Side-chain edits in a minibinder against a DUF3990 domain-containing protein

The target is a DUF3990 domain-containing protein from Cytophagales.

Target sequence: MKYNYRHNLVIGFHGCSKQTLDSLLEKPTLVKQSEKKYDWLGSGFYVWENNYQRALEWAKKSRSIKDPAVVGVVFTLGDCLDLTDKSSLDKLKQGHKRMAEDFDLADIELPTNKNSKTDTEKDLLLRELDCAVINFYYREMEKVDTVRGIFFEGGDLYPGAGIKSKTHTQIAIRNNDCILGFFKPKSTLV

Starting binder: GLNYHDEQFFKKALEQLKKKPIAEALSRLEILQNRSKPDQVDVQAAFREVRAKLLEHYAEFGDPQ

Here is the predicted structure of the unmutated complex.
């Protein structure tokens, strides 16, 4: 029984170049998934859920993006590995166990999550282990449509807070059939 | 095609298995291959390639034990 299958339309925002924005608006099939070694949720097309400003901030900070922009994405979650659900966490834990057994049989060490040099809050911004585990789970256990996570990042929001100042939700879309369309977000005034 | 993590796994596994007695290395490799889904064609091909390279290594340098 799959109570975690999500039927709602979701809006996300992808930080990109102006060229990428224009290309996706004209031809949505040009969408490309990220396959980096430390993507926090494994391979996929990455969006911030509902969070236009975070997507824009990321695009502006990227040195590889000269003309930063944000594309809006309307999609469904489908069969989602949602890391706020206990069943999804238990499945991912089993994926790690399976991967660790393979690495042990091969007598090699697992990759590790690491802090970057710019990470003053020790947020483990380089998540090679988590990326490897999610990609292993996808390949060897279950081909999910999306992976969703809430990340607690940054310093305390206020003195003594249990809430982190850069907390955000990301979604990696692994099944592009879940994408219903792209749109140009309405720019905010001032 | 193989993702970055799979490529690193096979590269490192080959290096570690070369250090083991031939019977142990081949047994571990067979177990690993059988644990992976048969429909993962690129991964299964990679296991066959590692086995071929292990056999070439043992033919050239002998059993480490």
């Amino acid at each position: 029984m799959k109570y975690n299958y999500r039927h709602n339309l979701v809006i996300g925002f992808h930080g990109c170049s102006k060229q990428t924005l224009d290309s996706l608006l004209e031809k949505p099939t040009l969408v490309k998934q990220s396959e980096k070694k430390y993507d926090w949720l494994g391979s996929g097309f990455y969006v911030w859920e509902n969070n236009y400003q975070r997507a824009l901030e990321w695009a502006k900070k990227s040195r590889s993006i000269k003309d930063p922009a944000v594309v809006g994405v309307v999609f469904t979650l489908g069969d989602c590995l949602d890391l706020t659900d206990k069943s999804s966490l238990d499945k991912l834990k089993q994926g790690h166990k399976r991967m660790a057994e393979d690495f042990d049989l091969a007598d090699i060490e697992l990759p590790t999550n690491k802090n970057s040099k710019t990470d003053t809050e020790k947020d483990l911004l380089l998540r090679e282990l988590d990326c490897a585990v999610i990609n292993f789970y996808y390949r060897e256990m279950e081909k999910v449509d999306t992976v969703r996570g809430i990340f607690f990042e940054g310093g305390d929001l206020y003195p003594g807070a249990g809430i982190k100042s850069k907390t955000h939700t990301q979604i990696a879309i692994r099944n592009n059939d879940c994408i219903l369309g792209f749109f140009k977000p309405k720019s905010t005034l001032v | 095609g193989l993702n970055y993590h799979d490529e690193q796994f096979f590269k490192k596994a080959l290096e570690q298995l070369k250090k083991k007695p031939i019977a142990e290395a081949l047994s571990r490799l067979e177990i690993l291959q059988n644990r992976s889904k048969p429909d993962q064609v690129d991964v299964q091909a990679a296991f066959r390639e590692v086995r071929a390279k292990l056999l070439e290594h043992y033919a050239e340098f002998g059993d480490p034990q």

Every structure and outcome here is a computed prediction, not a laboratory measurement.

Round 1 changes S to Y at binder position 36, and the prediction suggests better binding than the start. In this loop, serine hydrogen bonds to target E140. Tyrosine instead bonds to target D102 and rests against both residues, while binder Q40 picks up a bond to E140. Some backbone bonds are lost, but the added packing may outweigh them. This design becomes the reference, the best so far and the base for further edits.

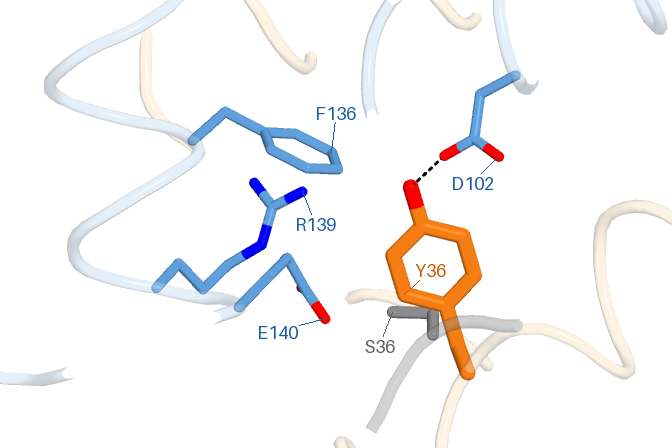
S to Y at position 36, with the old side chain gray, the new one orange, and target D102, F136, R139 and E140 blue. Here and below, any dashes link polar atoms that lie close in one sampled model; the discussion ignores those that don't recur across predictions.

Round 2 tries Q to A at position 40, and predicted binding is weakened relative to the reference. Alanine cannot make this loop glutamine's hydrogen bond to target E140 and finds no lasting contact, which probably explains the loss. Q40 stays.

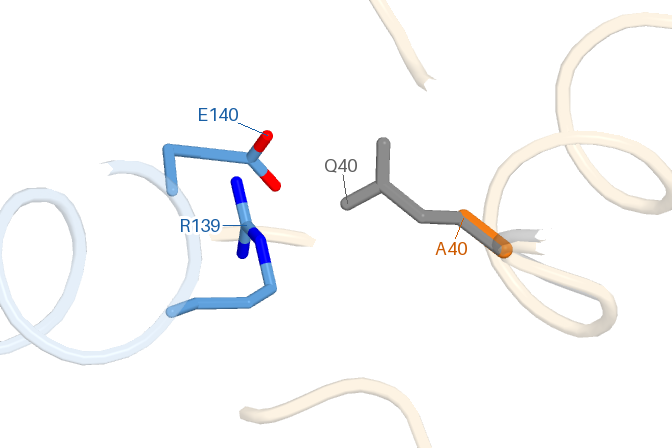
Q to A at position 40, beside target R139 and E140.

Round 3 alters N to E at position 3, and the modelled grip loosens sharply. The loop asparagine only grazes target N135, and the variant has no reliable placement on the target. So faint a contact does not explain so large a loss. The edit is dropped.

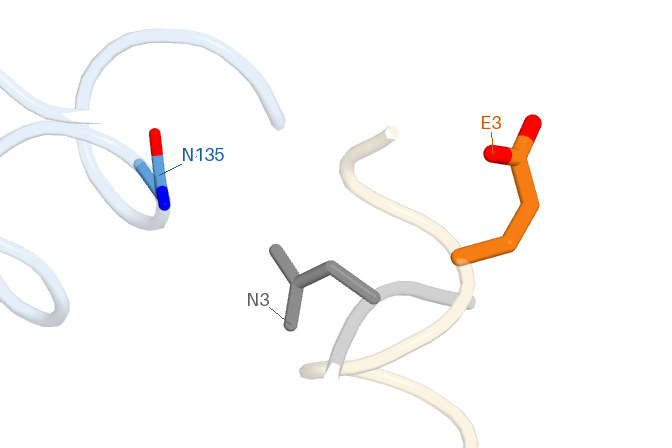
N to E at position 3, beside target N135.

In round 4, given R to H at position 35, predicted binding drops steeply. This helix 2 arginine forms salt bridges with target E101 and D102, and its backbone bonds to target R98. The variant cannot be placed with confidence, but histidine, shorter and mostly neutral, is unlikely to serve both acids. R35 stays.

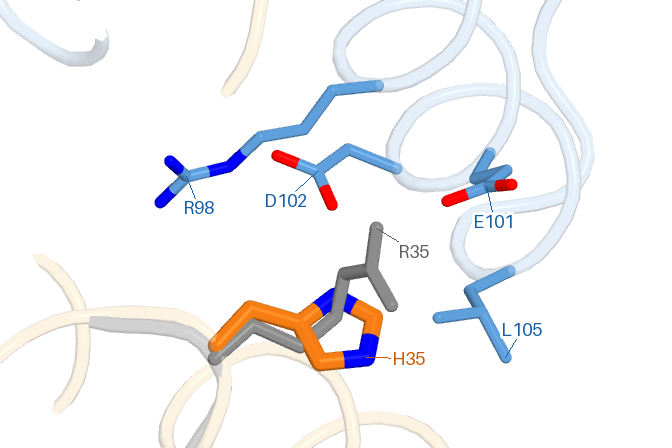
R to H at position 35, overlaid on the reference pose, with target R98, E101, D102 and L105.

In round 5, if you change Y to E at position 4, H to W at position 5 and R to Y at position 35, expected binding goes far down. In helix 1, Y4 lies against target K37, while H5 bonds to that residue's backbone and nestles against target E128, C131 and A132. The variant's placement is uncertain. Tryptophan may crowd the site, though losing the R35 salt bridges could be enough by itself. None of the edits is kept.

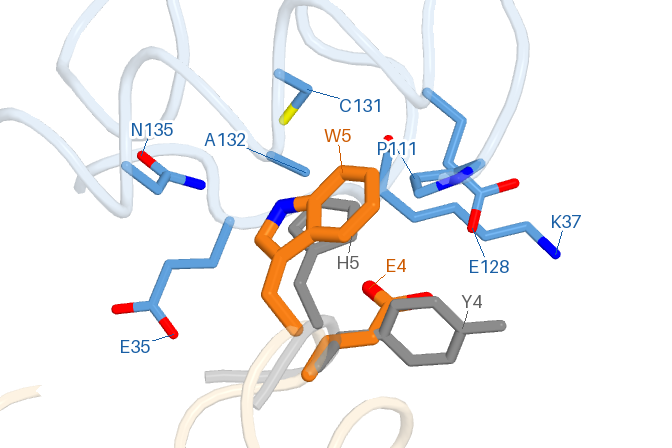
H to W at position 5 and Y to E at position 4, overlaid on the reference pose, near target K37, E128, C131 and A132.

Round 6 changes D to E at position 6, and the prediction points to better binding. Either acid forms a salt bridge from helix 1 to target R139, and the backbone of binder G1 now bonds to R139 too. Glutamate's extra reach may ease the pairing enough to offset its closeness to the negative target E140. E6 joins the reference.

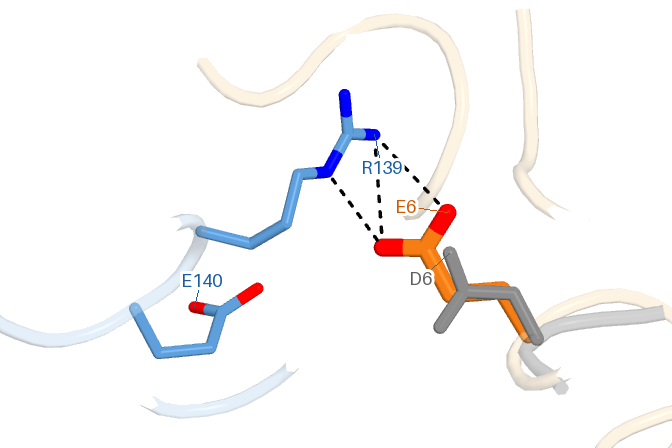
D to E at position 6, beside target R139 and E140.

Round 7 combines Y to D at position 4, R to Q at position 28 and Y to F at position 36, and predicted binding is greatly weakened. The edits remove the ring against target K37, the helix 2 arginine that bonds to the backbone of target L105, and the hydroxyl that bonds to target D102. No dependable pose emerges, and the blame cannot be divided. The reference stands.

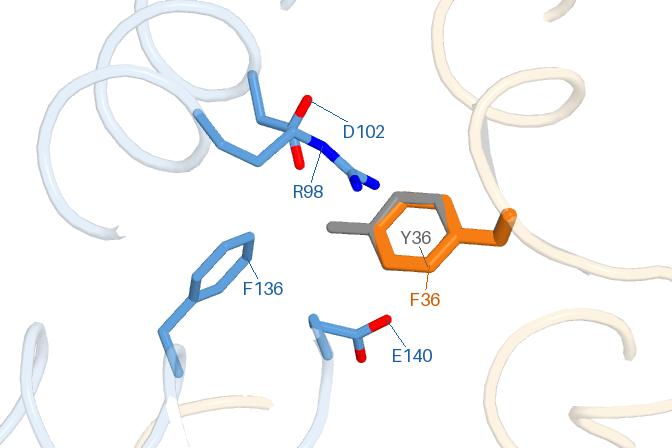
Y to F at position 36, overlaid on the reference pose, with target R98, D102, F136 and E140.

Round 8 alters I to E at position 31, and the modelled grip loosens. Both side chains touch target L105 from helix 2, but binder R35 loses its own contact with that leucine. A charged group is probably a poor partner for this nonpolar surface. I31 stays.

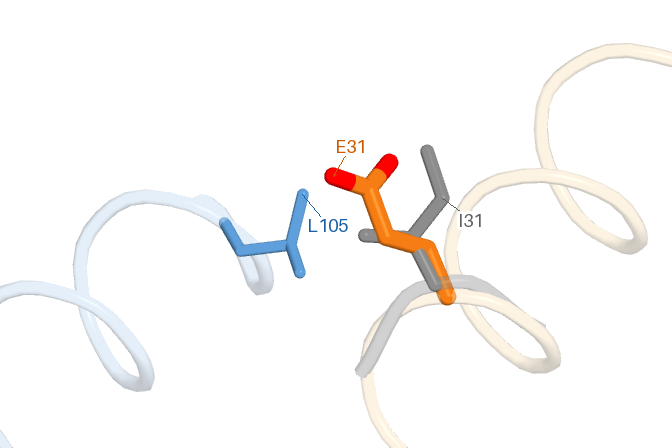
I to E at position 31, beside target L105.

In round 9, given Q to D at position 16, predicted binding drops. This helix 1 glutamine leans on target D107 and I108, whereas aspartate keeps only I108. Repulsion between the two aspartates is a likely cause, and the edit is discarded.

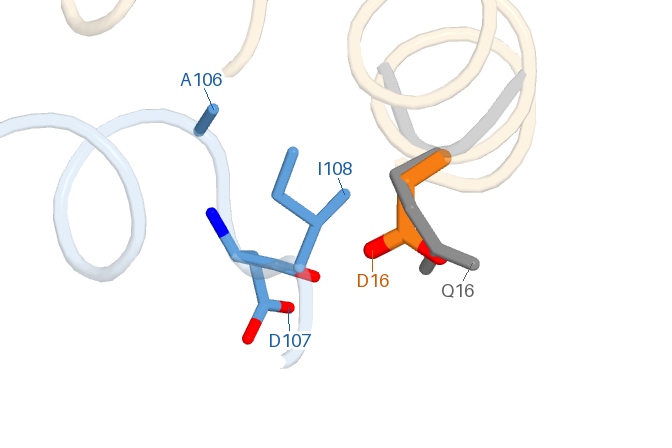
Q to D at position 16, beside target A106, D107 and I108.

In round 10, if you change Q to N at position 16, I to K at position 22 and A to S at position 23, expected binding goes up. Asparagine, similar in size to aspartate but neutral and able to donate hydrogen bonds, bonds to the backbone of target A106 and D107. Binder R28 also gains a salt bridge to D107. Positions 22 and 23, in helix 2, have no lasting target contact before or after, so N16 is a plausible contributor, though it is not tested alone. All three edits enter the reference.

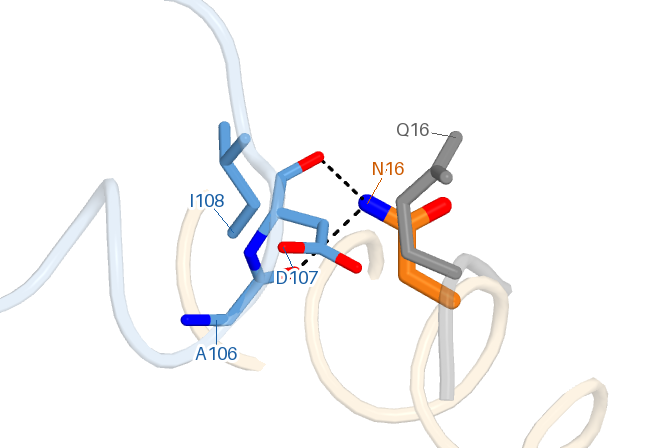
Q to N at position 16, beside target A106, D107 and I108.

Round 11 changes L to S at position 2 and I to L at position 31, and the prediction suggests much poorer binding. Loop residue 2 brushes target R139 either way, with serine also grazing target E35, and residue 31 still meets target L105. These contacts do not account for the loss. Neither edit is kept.

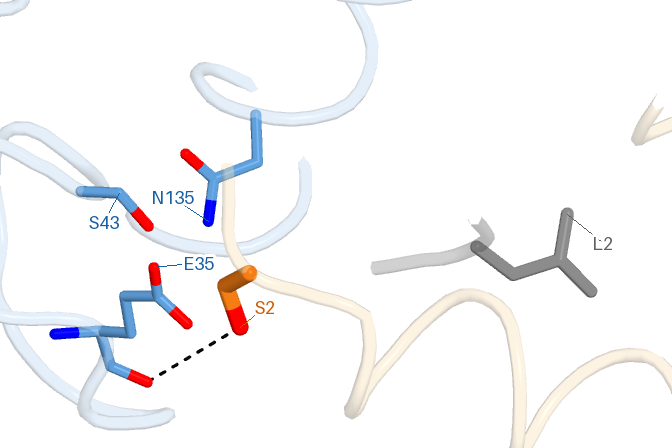
L to S at position 2, with the old binder overlaid on the new pose, near target E35, S43 and N135.

Round 12 pairs E to Q at position 6 with R to G at position 28, and computed binding is weakened. Q6 holds target R139 by a hydrogen bond in place of a salt bridge. Glycine gives up the arginine's links to target L105 and D107, and binder K20 also loses its bridge to D107. Lost charge pairing at either site could be responsible. The reference is unchanged.

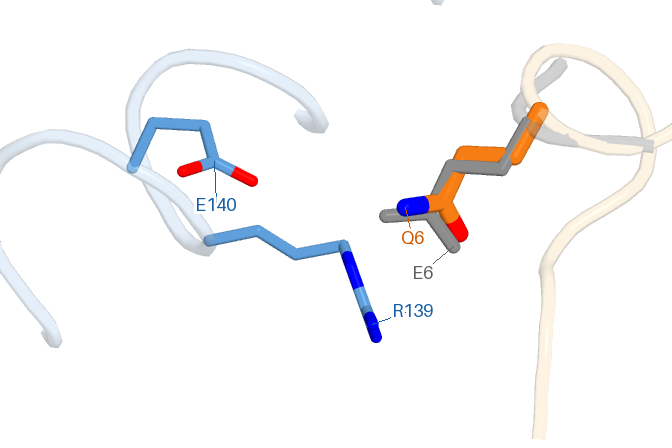
E to Q at position 6, beside target R139 and E140.

Round 13 alters R to E at position 35, and the modelled grip loosens greatly. The variant has no trustworthy pose, but an acid would presumably repel target E101 and D102, the arginine's partners. Together with the histidine result, this argues for a long, positive side chain, even with target R98 nearby. R35 stays.

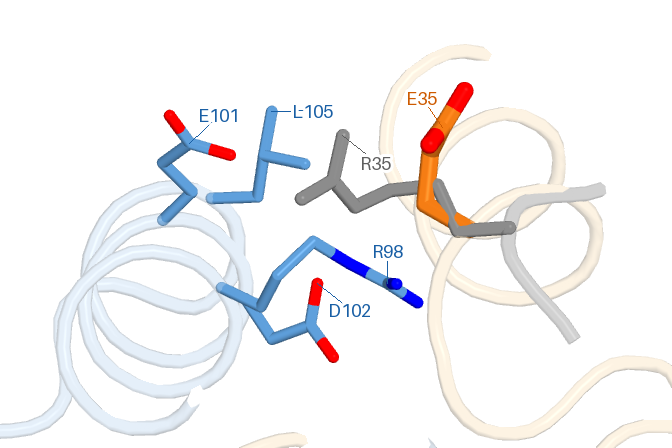
R to E at position 35, overlaid on the reference pose, with target R98, E101, D102 and L105.

In round 14, given R to W at position 28, predicted binding drops sharply. Tryptophan merely skims target L105, the bond to that residue's backbone disappears, and target D107 loses its salt bridges with binder R28 and K20. Bulk appears to be no substitute for arginine's charge and hydrogen bonding, so R28 stays.

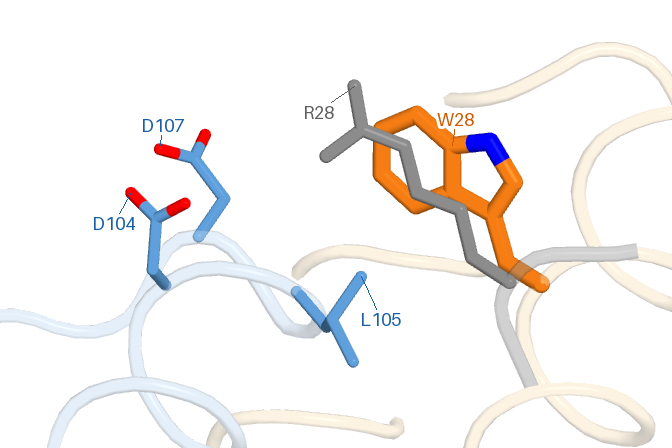
R to W at position 28, beside target D104, L105 and D107.

In round 15, if you change Y to S at position 36 and Q to N at position 40, expected binding goes up. Serine trades the tyrosine's contacts for a hydrogen bond to target E140. N40 keeps the glutamine's bond to E140 and adds one to the backbone of target R139, while the backbone of binder K37 bonds to E140 again. Tyrosine was favored alongside Q40, so the best choice at position 36 may depend on its neighbors, although neither edit is isolated here. Both are kept.

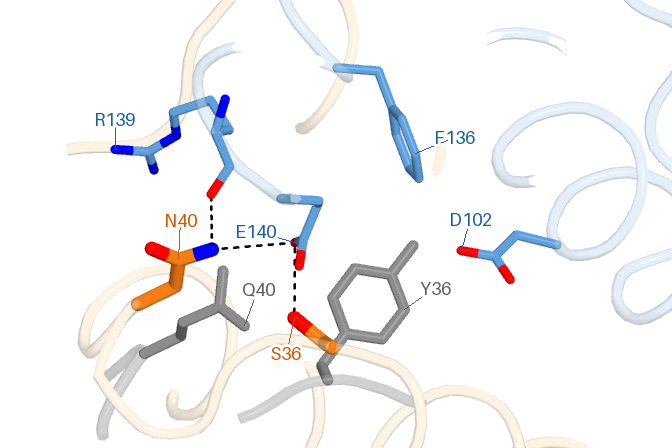
Y to S at position 36 and Q to N at position 40, beside target D102, F136, R139 and E140.

The round 15 design is the best overall, with predicted binding far better than the start and a confidently modelled interface. It carries E6, N16, K22, S23 and N40, with position 36 back to serine.

Final binder: GLNYHEEQFFKKALENLKKKPKSEALSRLEILQNRSKPDNVDVQAAFREVRAKLLEHYAEFGDPQ

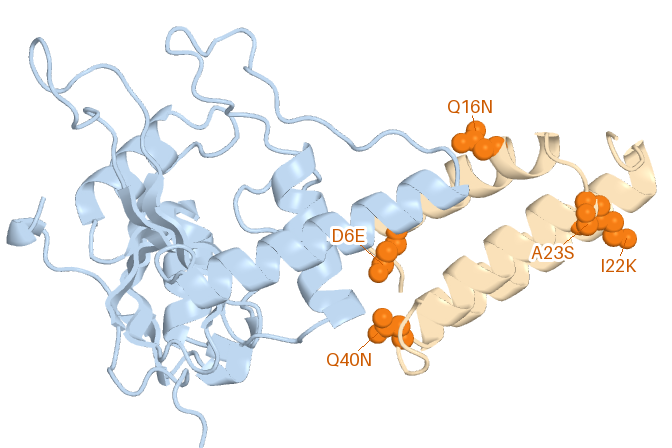
The final complex, with the target pale blue, the binder pale orange and side chains that differ from the start as orange spheres.

The predictions favor a binder that pairs with this target's charges: arginine at position 35 for target E101 and D102, arginine at 28 for target D107 and the L105 backbone, and glutamate at 6 for target R139. They also favor short, neutral hydrogen bonders, though these edits are only tested in combination: asparagine at 16 for the backbone of target A106 and D107, and serine at 36 with asparagine at 40 around target R139 and E140. Binder Y4, H5, F9 and L32 supply packing in the model, but none is varied alone.

The predictions disfavor acids at positions 3, 16, 31 and 35, alanine at 40, and every replacement tried for the arginines at 28 and 35. They also counsel care near the binder's N terminus, where editing a residue with little visible contact can be costly.